The target is a peptidase S58-like protein from Pseudonocardiaceae, possibly a single domain of it. Its site consists mostly of loops and mixes hydrophobic with acidic side chains. The binder is a helical miniprotein of 69 residues.

Target sequence: MLLGRVAGAVVVPAPGGMAVGVDTRGAPIGTRELDLLDPSALVQRVHAVVLSESPSTPNGVVRWLAERGHGFPVDGGVVPIVCGAAVGAPGEDVGYAACEAAVEGVPPAVVLIGDRAAALVVVDADLDKAGCRRVAMSAQDGLVRAGVRVPSTVFALATGVATGTPLDELCTAAAKDVFRALA

Starting binder: MKMTEKELRKYVKEKVKVFKKGLKEKGIKPKTEKEKRWVYSRLILELLKGPGDIDLLLKIAKEYKKTLN

Predicted starting complex, target first:
């Protein structure tokens, strides 16, 4: 699983797509395409998750993926599915640069704190997006334990590797991983 | 929600109508191929939020692609 990090952004680009779930607490200001992660929506795979300062940064990620033909296939091209949460004010789009910096290897969790909080947790499991959403809901407890009181968005990203770990254990681990990322 | 092809075509038609109204209100008139692809991508993202068979949805959406210009 790839991770790109630059000043102002963390991106997990997944050219082949990945299962992603989201949970939000408070007003979802500065978020992108979270409606696509609703379990009732048709989309099952996401091509990137972006945590950023600026809400513009997902635009650069979309461009990077599209230029390389990565996305949901349509007539005459692709539509990259890029979901994101921004913690700060509008500013520079660093999404393309973050993708250019992407290397193999992700930490268990990443947290950004600003006016809002944005987090991702990586789950070693073969989950659908409903299962990922359950993990994301539990991971919110890690922010609460760390004293985070601002509106927050948490993504859970499944690796697709079936390990047999029960869902409740994955949920407990995700909360711990988010808490440790702040401790 | 599951839809017949007829129901899905009606639903897509109404979504495209609303989408086009939004383009007009924002003054978006795509001229370059890059702009046309961007507009079509935005329509596809809106349609993917809803119900229905993905393959059938994409087939129906293709029929509207040129009408976005």
């Amino acid at each position: 699983m790839l991770l790109g990090r630059v000043a102002g952004a963390v991106v997990v680009p997944a050219p082949g797509g990945m299962a992603v779930g989201v949970d939000t607490r408070g007003a979802p200001i500065g978020t992108r395409e979270l409606d696509l992660l609703d379990p009732s929506a048709l989309v099952q795979r996401v091509h990137a998750v972006v945590l950023s300062e600026s809400p513009s940064t997902p635009n650069g990620v979309v461009r990077w993926l599209a230029e390389r033909g990565h996305g949901f296939p349509v007539d005459g091209g692709v539509v990259p599915i890029v979901c994101g949460a921004a913690v700060g004010a509008p500013g520079e789009d660093v999404g393309y640069a973050a993708c250019e910096a992407a290397v193999e290897g992700v930490p268990p969790a990443v947290v950004l704190i600003g006016d809002r909080a944005a987090a991702l947790v990586v789950v070693d499991a073969d989950l659908d997006k409903a299962g990922c959403r359950r993990v994301a809901m539990s991971a919110q407890d890690g922010l609460v334990r760390a004293g985070v009181r601002v509106p927050s968005t948490v993504f859970a990203l499944a690796t697709g590797v079936a390990t047999g770990t029960p869902l409740d254990e994955l949920c407990t681990a995700a909360a711990k991983d988010v808490f440790r990322a702040l401790a | 929600m599951k839809m017949t092809e007829k129901e899905l075509r009606k639903y897509v038609k109404e979504k495209v109508k609303v989408f086009k109204k939004g383009l007009k209100e924002k003054g978006i008139k795509p001229k370059t191929e890059k702009e046309k692809r961007w507009v079509y991508s935005r329509l596809i993202l809106e349609l993917l939020k809803g119900p229905g068979d993905i393959d059938l949805l994409l087939k129906i959406a293709k029929e509207y692609k040129k009408t976005l210009n």

All structures and binding effects here come from computation, not experiment. Each candidate is built on and compared with the baseline, the best design so far. Residues are the binder's unless assigned to the target. The starting binder cannot be placed reliably, so its contacts are unknown.

The first candidate, p.Gly52Ala, adds a methyl group to the loop between helices 2 and 3. Against the baseline, the predicted binding outcome is a wash. Ala52 only grazes target Leu42 and is not kept.

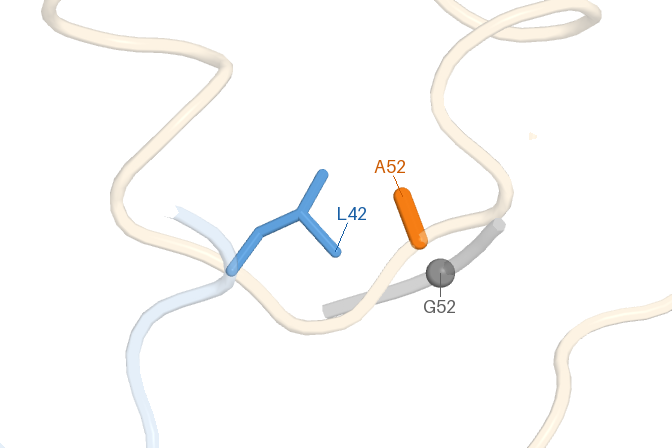
The site of p.Gly52Ala and target Leu42, with the old side chain gray, the new one orange and target residues blue. These views use one predicted model apiece and draw its polar contacts as dashes; the discussion ignores those that don't recur across predictions.

The mutation p.Leu48Arg puts a charge in place of a hydrophobic side chain on helix 2. According to the prediction, this variant binds worse than the baseline. Its placement is still uncertain, so no contact explains the loss.

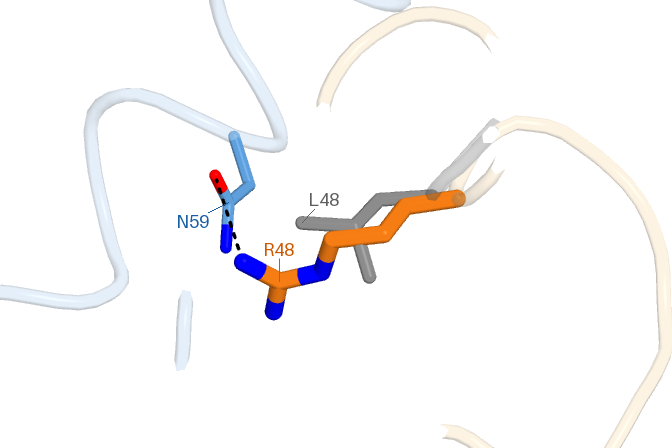
p.Leu48Arg near target Asn59, with the old binder laid onto the new pose.

For p.Pro51Glu, which exchanges a rigid loop residue for an acid, the computed call is no difference. Glu51 merely brushes target Ser40 and Leu42.

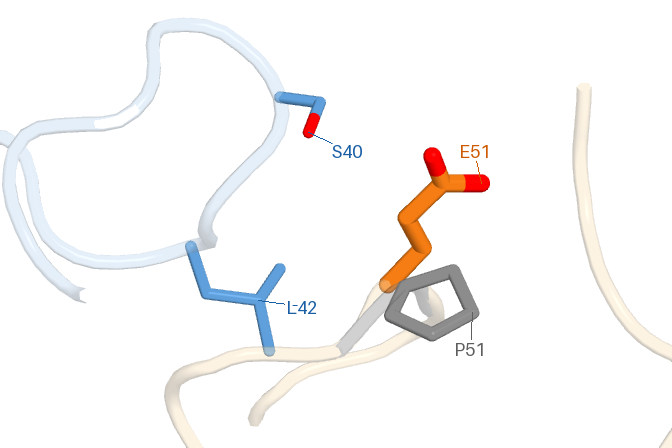
p.Pro51Glu with target Ser40 and Leu42.

Next, p.Leu57Ile shifts a side-chain branch on helix 3. Benchmarked against the baseline, it ranks about equally for predicted binding. Ile57 makes only glancing contact with target Leu42.

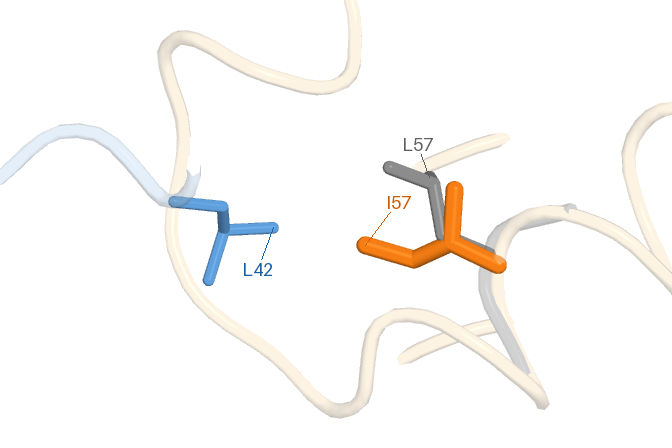
p.Leu57Ile with target Leu42.

The same exchange near the end of helix 3, p.Leu68Ile, leaves predicted binding essentially unchanged. The pose remains unresolved.

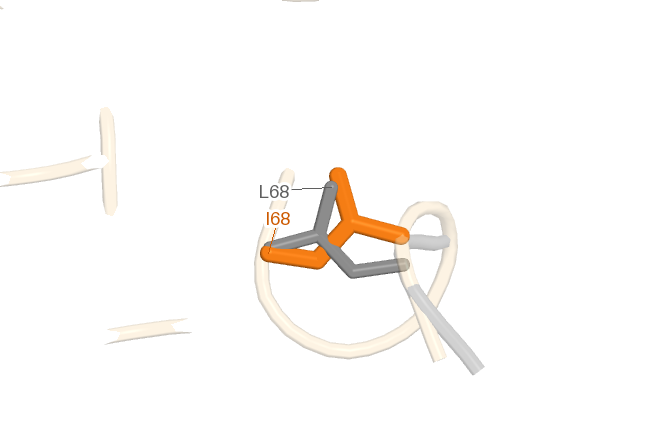
p.Leu68Ile, with no target residue close enough to draw.

The candidate p.Lys36Arg/p.Leu45Ile/p.Lys59Glu combines conservative changes on helix 2 with a charge reversal on helix 3. The modelled binding outcome is a wash, again without a dependable pose. The starting binder is still the baseline.

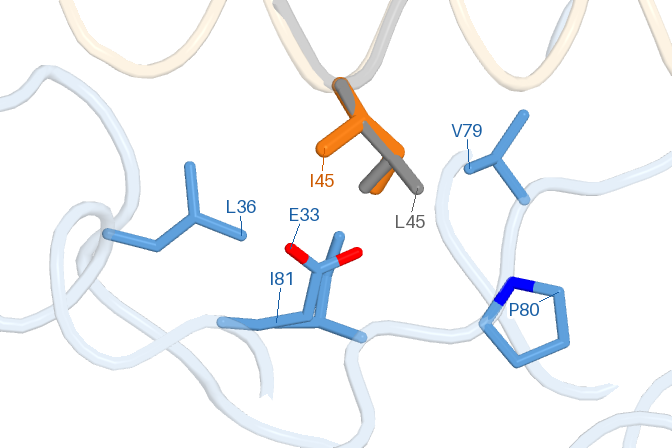
p.Leu45Ile with target Glu33, Leu36, Val79, Pro80 and Ile81.

In the loop, p.Asp53Glu lengthens an acidic side chain. This variant is predicted to bind better and becomes the baseline. Glu53 has no lasting contact with the target, so the benefit may be indirect, perhaps through loop conformation. The binder's interface can now be described.

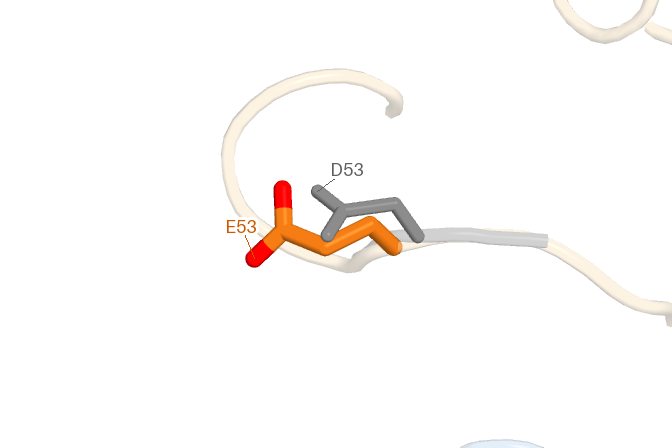
p.Asp53Glu, with no target residue within drawing range.

On helix 3, p.Ile54Thr replaces a residue that packs against target Leu42 and Phe72. The computed call is no difference. Thr54 keeps only the Phe72 contact, and Lys65 loses its bonds to target Asp75. Meanwhile Ile44 reaches target Phe72, and Gly50 forms a backbone hydrogen bond with target Leu42. These shifts may offset one another, and Ile54 stays.

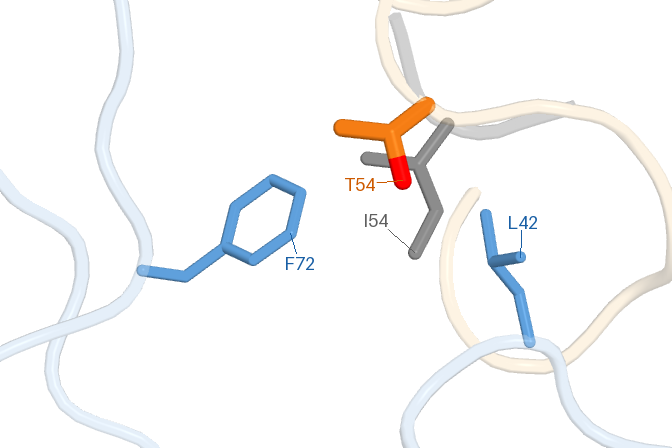
p.Ile54Thr with target Leu42 and Phe72.

The mutation p.Gly52Ile enlarges a loop residue that grazes target Leu42. It ranks far below the baseline for predicted binding, and the pose becomes unreliable. Since alanine was tolerated in the starting binder, the loop probably accepts a small side chain but not a bulky, branched one.

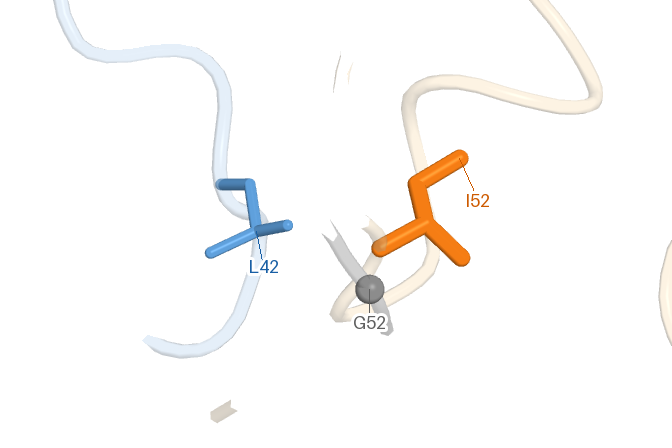
p.Gly52Ile with target Leu42.

The candidate p.Leu45Trp/p.Leu57Phe/p.Leu58Val alters three leucines: Leu45 packs against target Val79, Leu57 brushes target Leu42, and Leu58 rests on target Phe72. Predicted binding is greatly weakened, and no trustworthy pose remains. Crowding at 45 or poorer reach at 58 could contribute, but the effects cannot be separated.

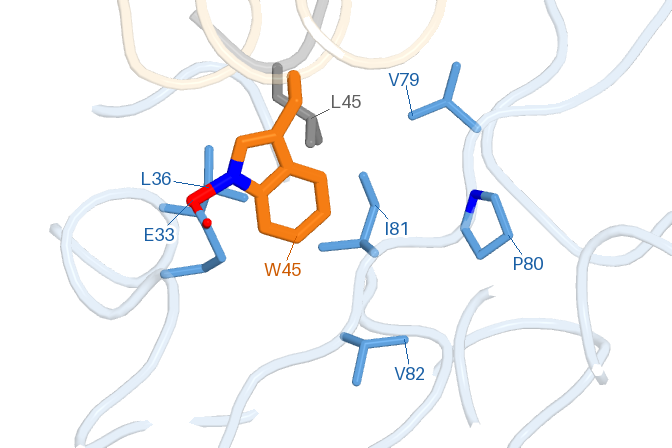
p.Leu45Trp with target Glu33, Leu36, Val79, Pro80, Ile81 and Val82.

The candidate p.Leu45Ala/p.Lys49Asp/p.Leu57Tyr changes two of those leucines along with Lys49, which lies against target Asp35 and Leu36. The predicted outcome is a large loss, again with no reliable placement. Alanine offers little packing surface, and aspartate may be repelled by the target's acids, though neither is tested alone.

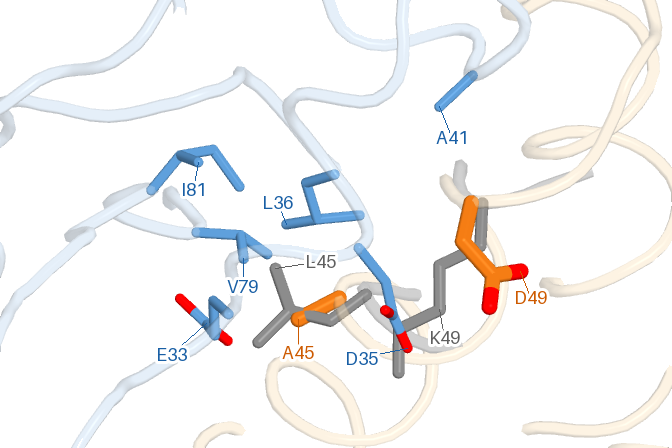
p.Leu45Ala and p.Lys49Asp with target Glu33, Asp35, Leu36, Ala41, Val79 and Ile81.

On helix 2, p.Arg37Trp replaces a residue that just reaches target Gly76. According to the prediction, the variant binds far better, and it becomes the baseline. Trp37 lies against target Val74, Gly76 and Gly77. Glycines leave the backbone exposed, which probably suits a broad, flat ring. The gain comes despite lost packing by Ile44 on target Val79 and Lys62 on target Asp75, and the loss of the Lys65 hydrogen bond to that aspartate's backbone.

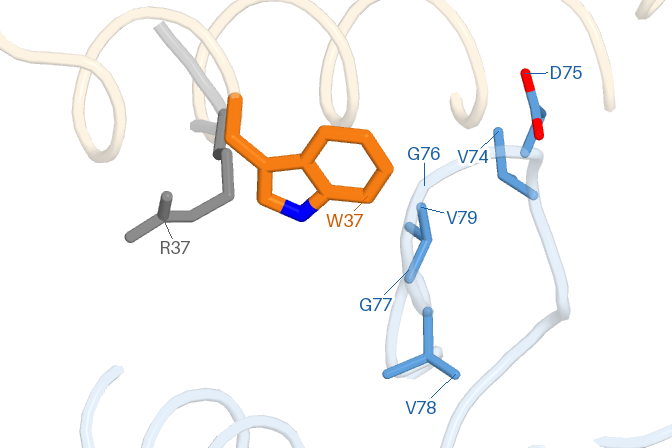
p.Arg37Trp with target residues Val74 through Val79.

For p.Leu57Ser, at a position that skims target Leu42, the computed call is far worse. Ser57 makes no persistent contact, although Ile44 and Lys62 recover their packing. So slight a lost contact hardly explains the drop, and the leucine may help support the binder's own helices in this background.

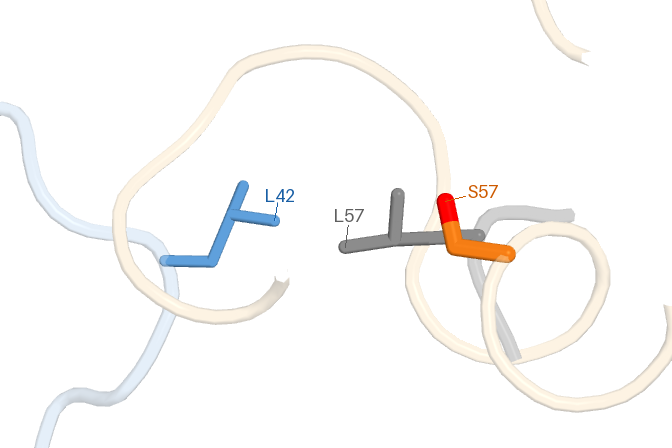
p.Leu57Ser with target Leu42.

The candidate p.Ile54Val/p.Leu57Phe/p.Lys62His changes the helix 3 residues facing target Leu42 and Phe72, plus a lysine salt-bridged to target Asp75. It ranks below the baseline for predicted binding. Val54 and Phe57 each pack against both hydrophobic residues, His62 hydrogen-bonds to Asp75, and Tyr40, Ile44 and Gly50 gain contacts. However, the salt bridges from position 62 and from Lys49 to target Glu33 disappear. Their loss may contribute, and added contacts evidently do not guarantee a better prediction.

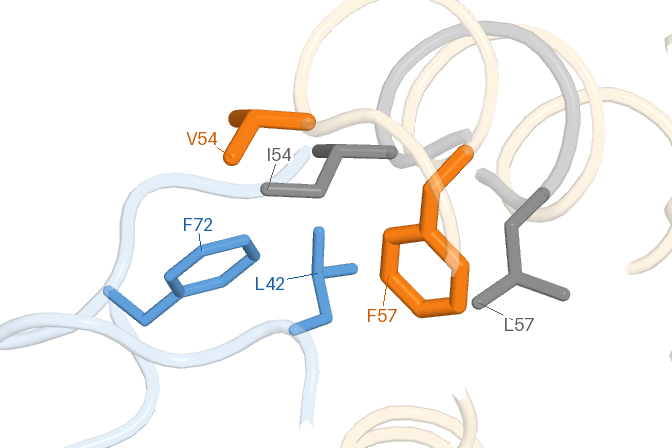
p.Ile54Val and p.Leu57Phe with target Leu42 and Phe72.

The mutation p.Lys65Tyr replaces a helix 3 residue that no longer has a consistent target contact. Predicted binding improves, and the mutation is carried forward. Tyr65 also stays clear of the target, but Lys62 regains packing against target Asp75, suggesting an indirect effect.

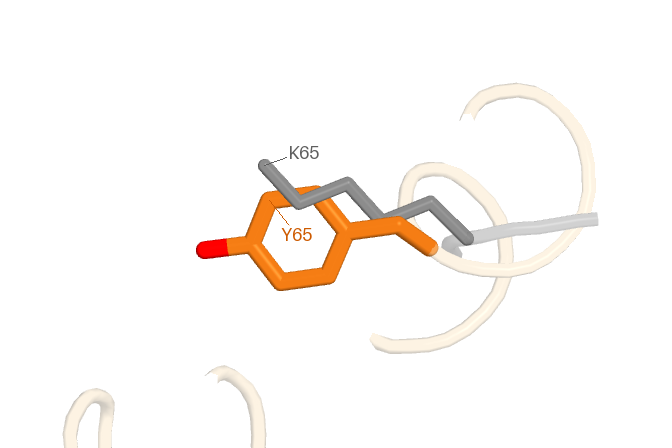
p.Lys65Tyr, with no target residue near enough to show.

In p.Val39Ala/p.Lys49Ile/p.Leu57Ser, the outgoing Val39 has no regular target contact, Lys49 pairs with target Glu33 while lying against target Asp35 and Leu36, and Leu57 now packs against target Leu42. The predicted binding outcome is a gain, and all three mutations enter the baseline. Ala39 remains out of contact, Ile49 keeps the packing without the salt bridge, and Ser57 grazes Leu42. Tyr40 gains a hydrogen bond to the backbone of target Asp75, while Leu45 loses packing on target Ile81 and Leu48 on target Leu42. Isoleucine plausibly suits the surface of Leu36, but no single mutation can be credited. Serine at 57 was strongly disfavored earlier, so either its cost depends on context or the other changes outweigh it.

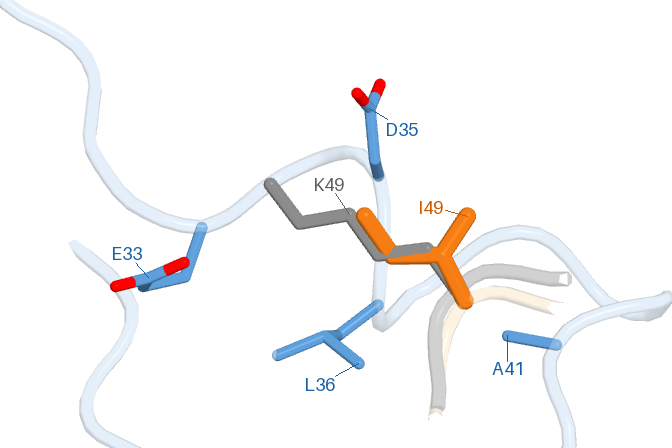
p.Lys49Ile with target Glu33, Asp35, Leu36 and Ala41.

The mutation p.Lys62Asn replaces the lysine that packs against and salt-bridges to target Asp75. The variant is predicted to bind about as well as the baseline, so Lys62 stays. Asn62 hydrogen-bonds to Asp75, suggesting that a neutral donor can serve here. Tyr40 trades its hydrogen bond for packing on target Val74, and Trp37 loses contact with target Gly76.

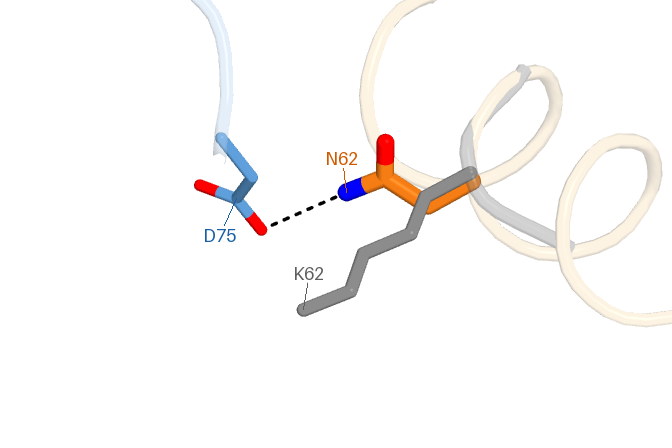
p.Lys62Asn with target Asp75.

On helix 2, p.Tyr40Lys replaces the residue hydrogen-bonded to the backbone of target Asp75. The computed call is far worse, with no dependable pose. A flexible lysine probably cannot reproduce the ring's shape and the placement of its hydroxyl, even with an acid nearby.

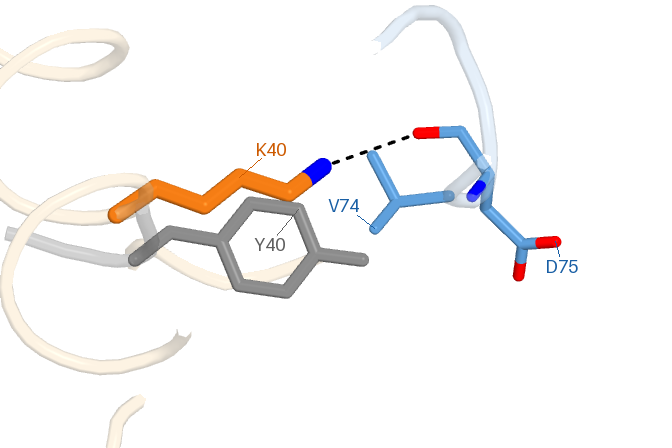
p.Tyr40Lys with target Val74 and Asp75.

The best design therefore carries p.Arg37Trp/p.Val39Ala/p.Lys49Ile/p.Asp53Glu/p.Leu57Ser/p.Lys65Tyr. It is predicted to bind far better than the starting binder, and its interface is modelled with confidence.

Final binder: MKMTEKELRKYVKEKVKVFKKGLKEKGIKPKTEKEKWWAYSRLILELLIGPGEIDLSLKIAKEYYKTLN

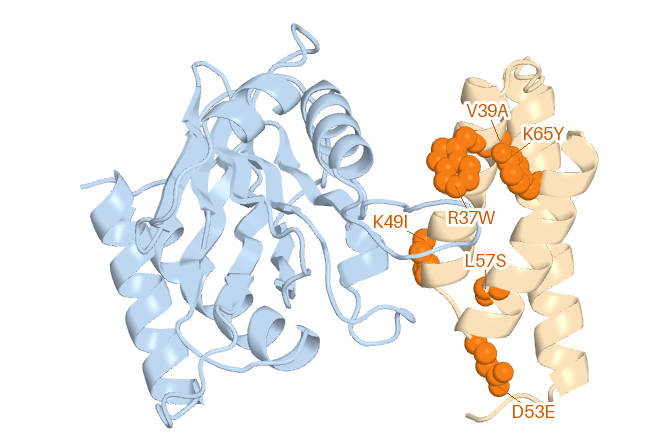
The final complex, with the target pale blue, the binder pale orange and side chains that differ from the start as orange spheres.

The predictions favor aromatic residues against the target loop from Val74 to Gly77: tryptophan at 37 to cover it, and tyrosine at 40 to bond with the Asp75 backbone. Aliphatic side chains carry much of the remaining interface. Ile44 meets target Val74, Leu45 meets target Leu36 and Val79, and Ile49 meets target Asp35 and Leu36. Leu48, Ile54 and Leu58 gather around target Phe72, with Leu48 also packing on target Val43 and forming a backbone hydrogen bond with target Leu42. Small Ser41 rests against target Val79.

The target's acids are met by Arg42 at Glu33 and by lysine, or comparably asparagine, at 62 against Asp75. Glu53 and Tyr65 are favored without steady contacts of their own. The predictions argue against lysine at 40, arginine at 48 and isoleucine at 52, and against serine at 57 as a lone change. Less certainly, because these changes appear only in combinations, they discourage resizing Leu45 or Leu58 and placing an acid at 49.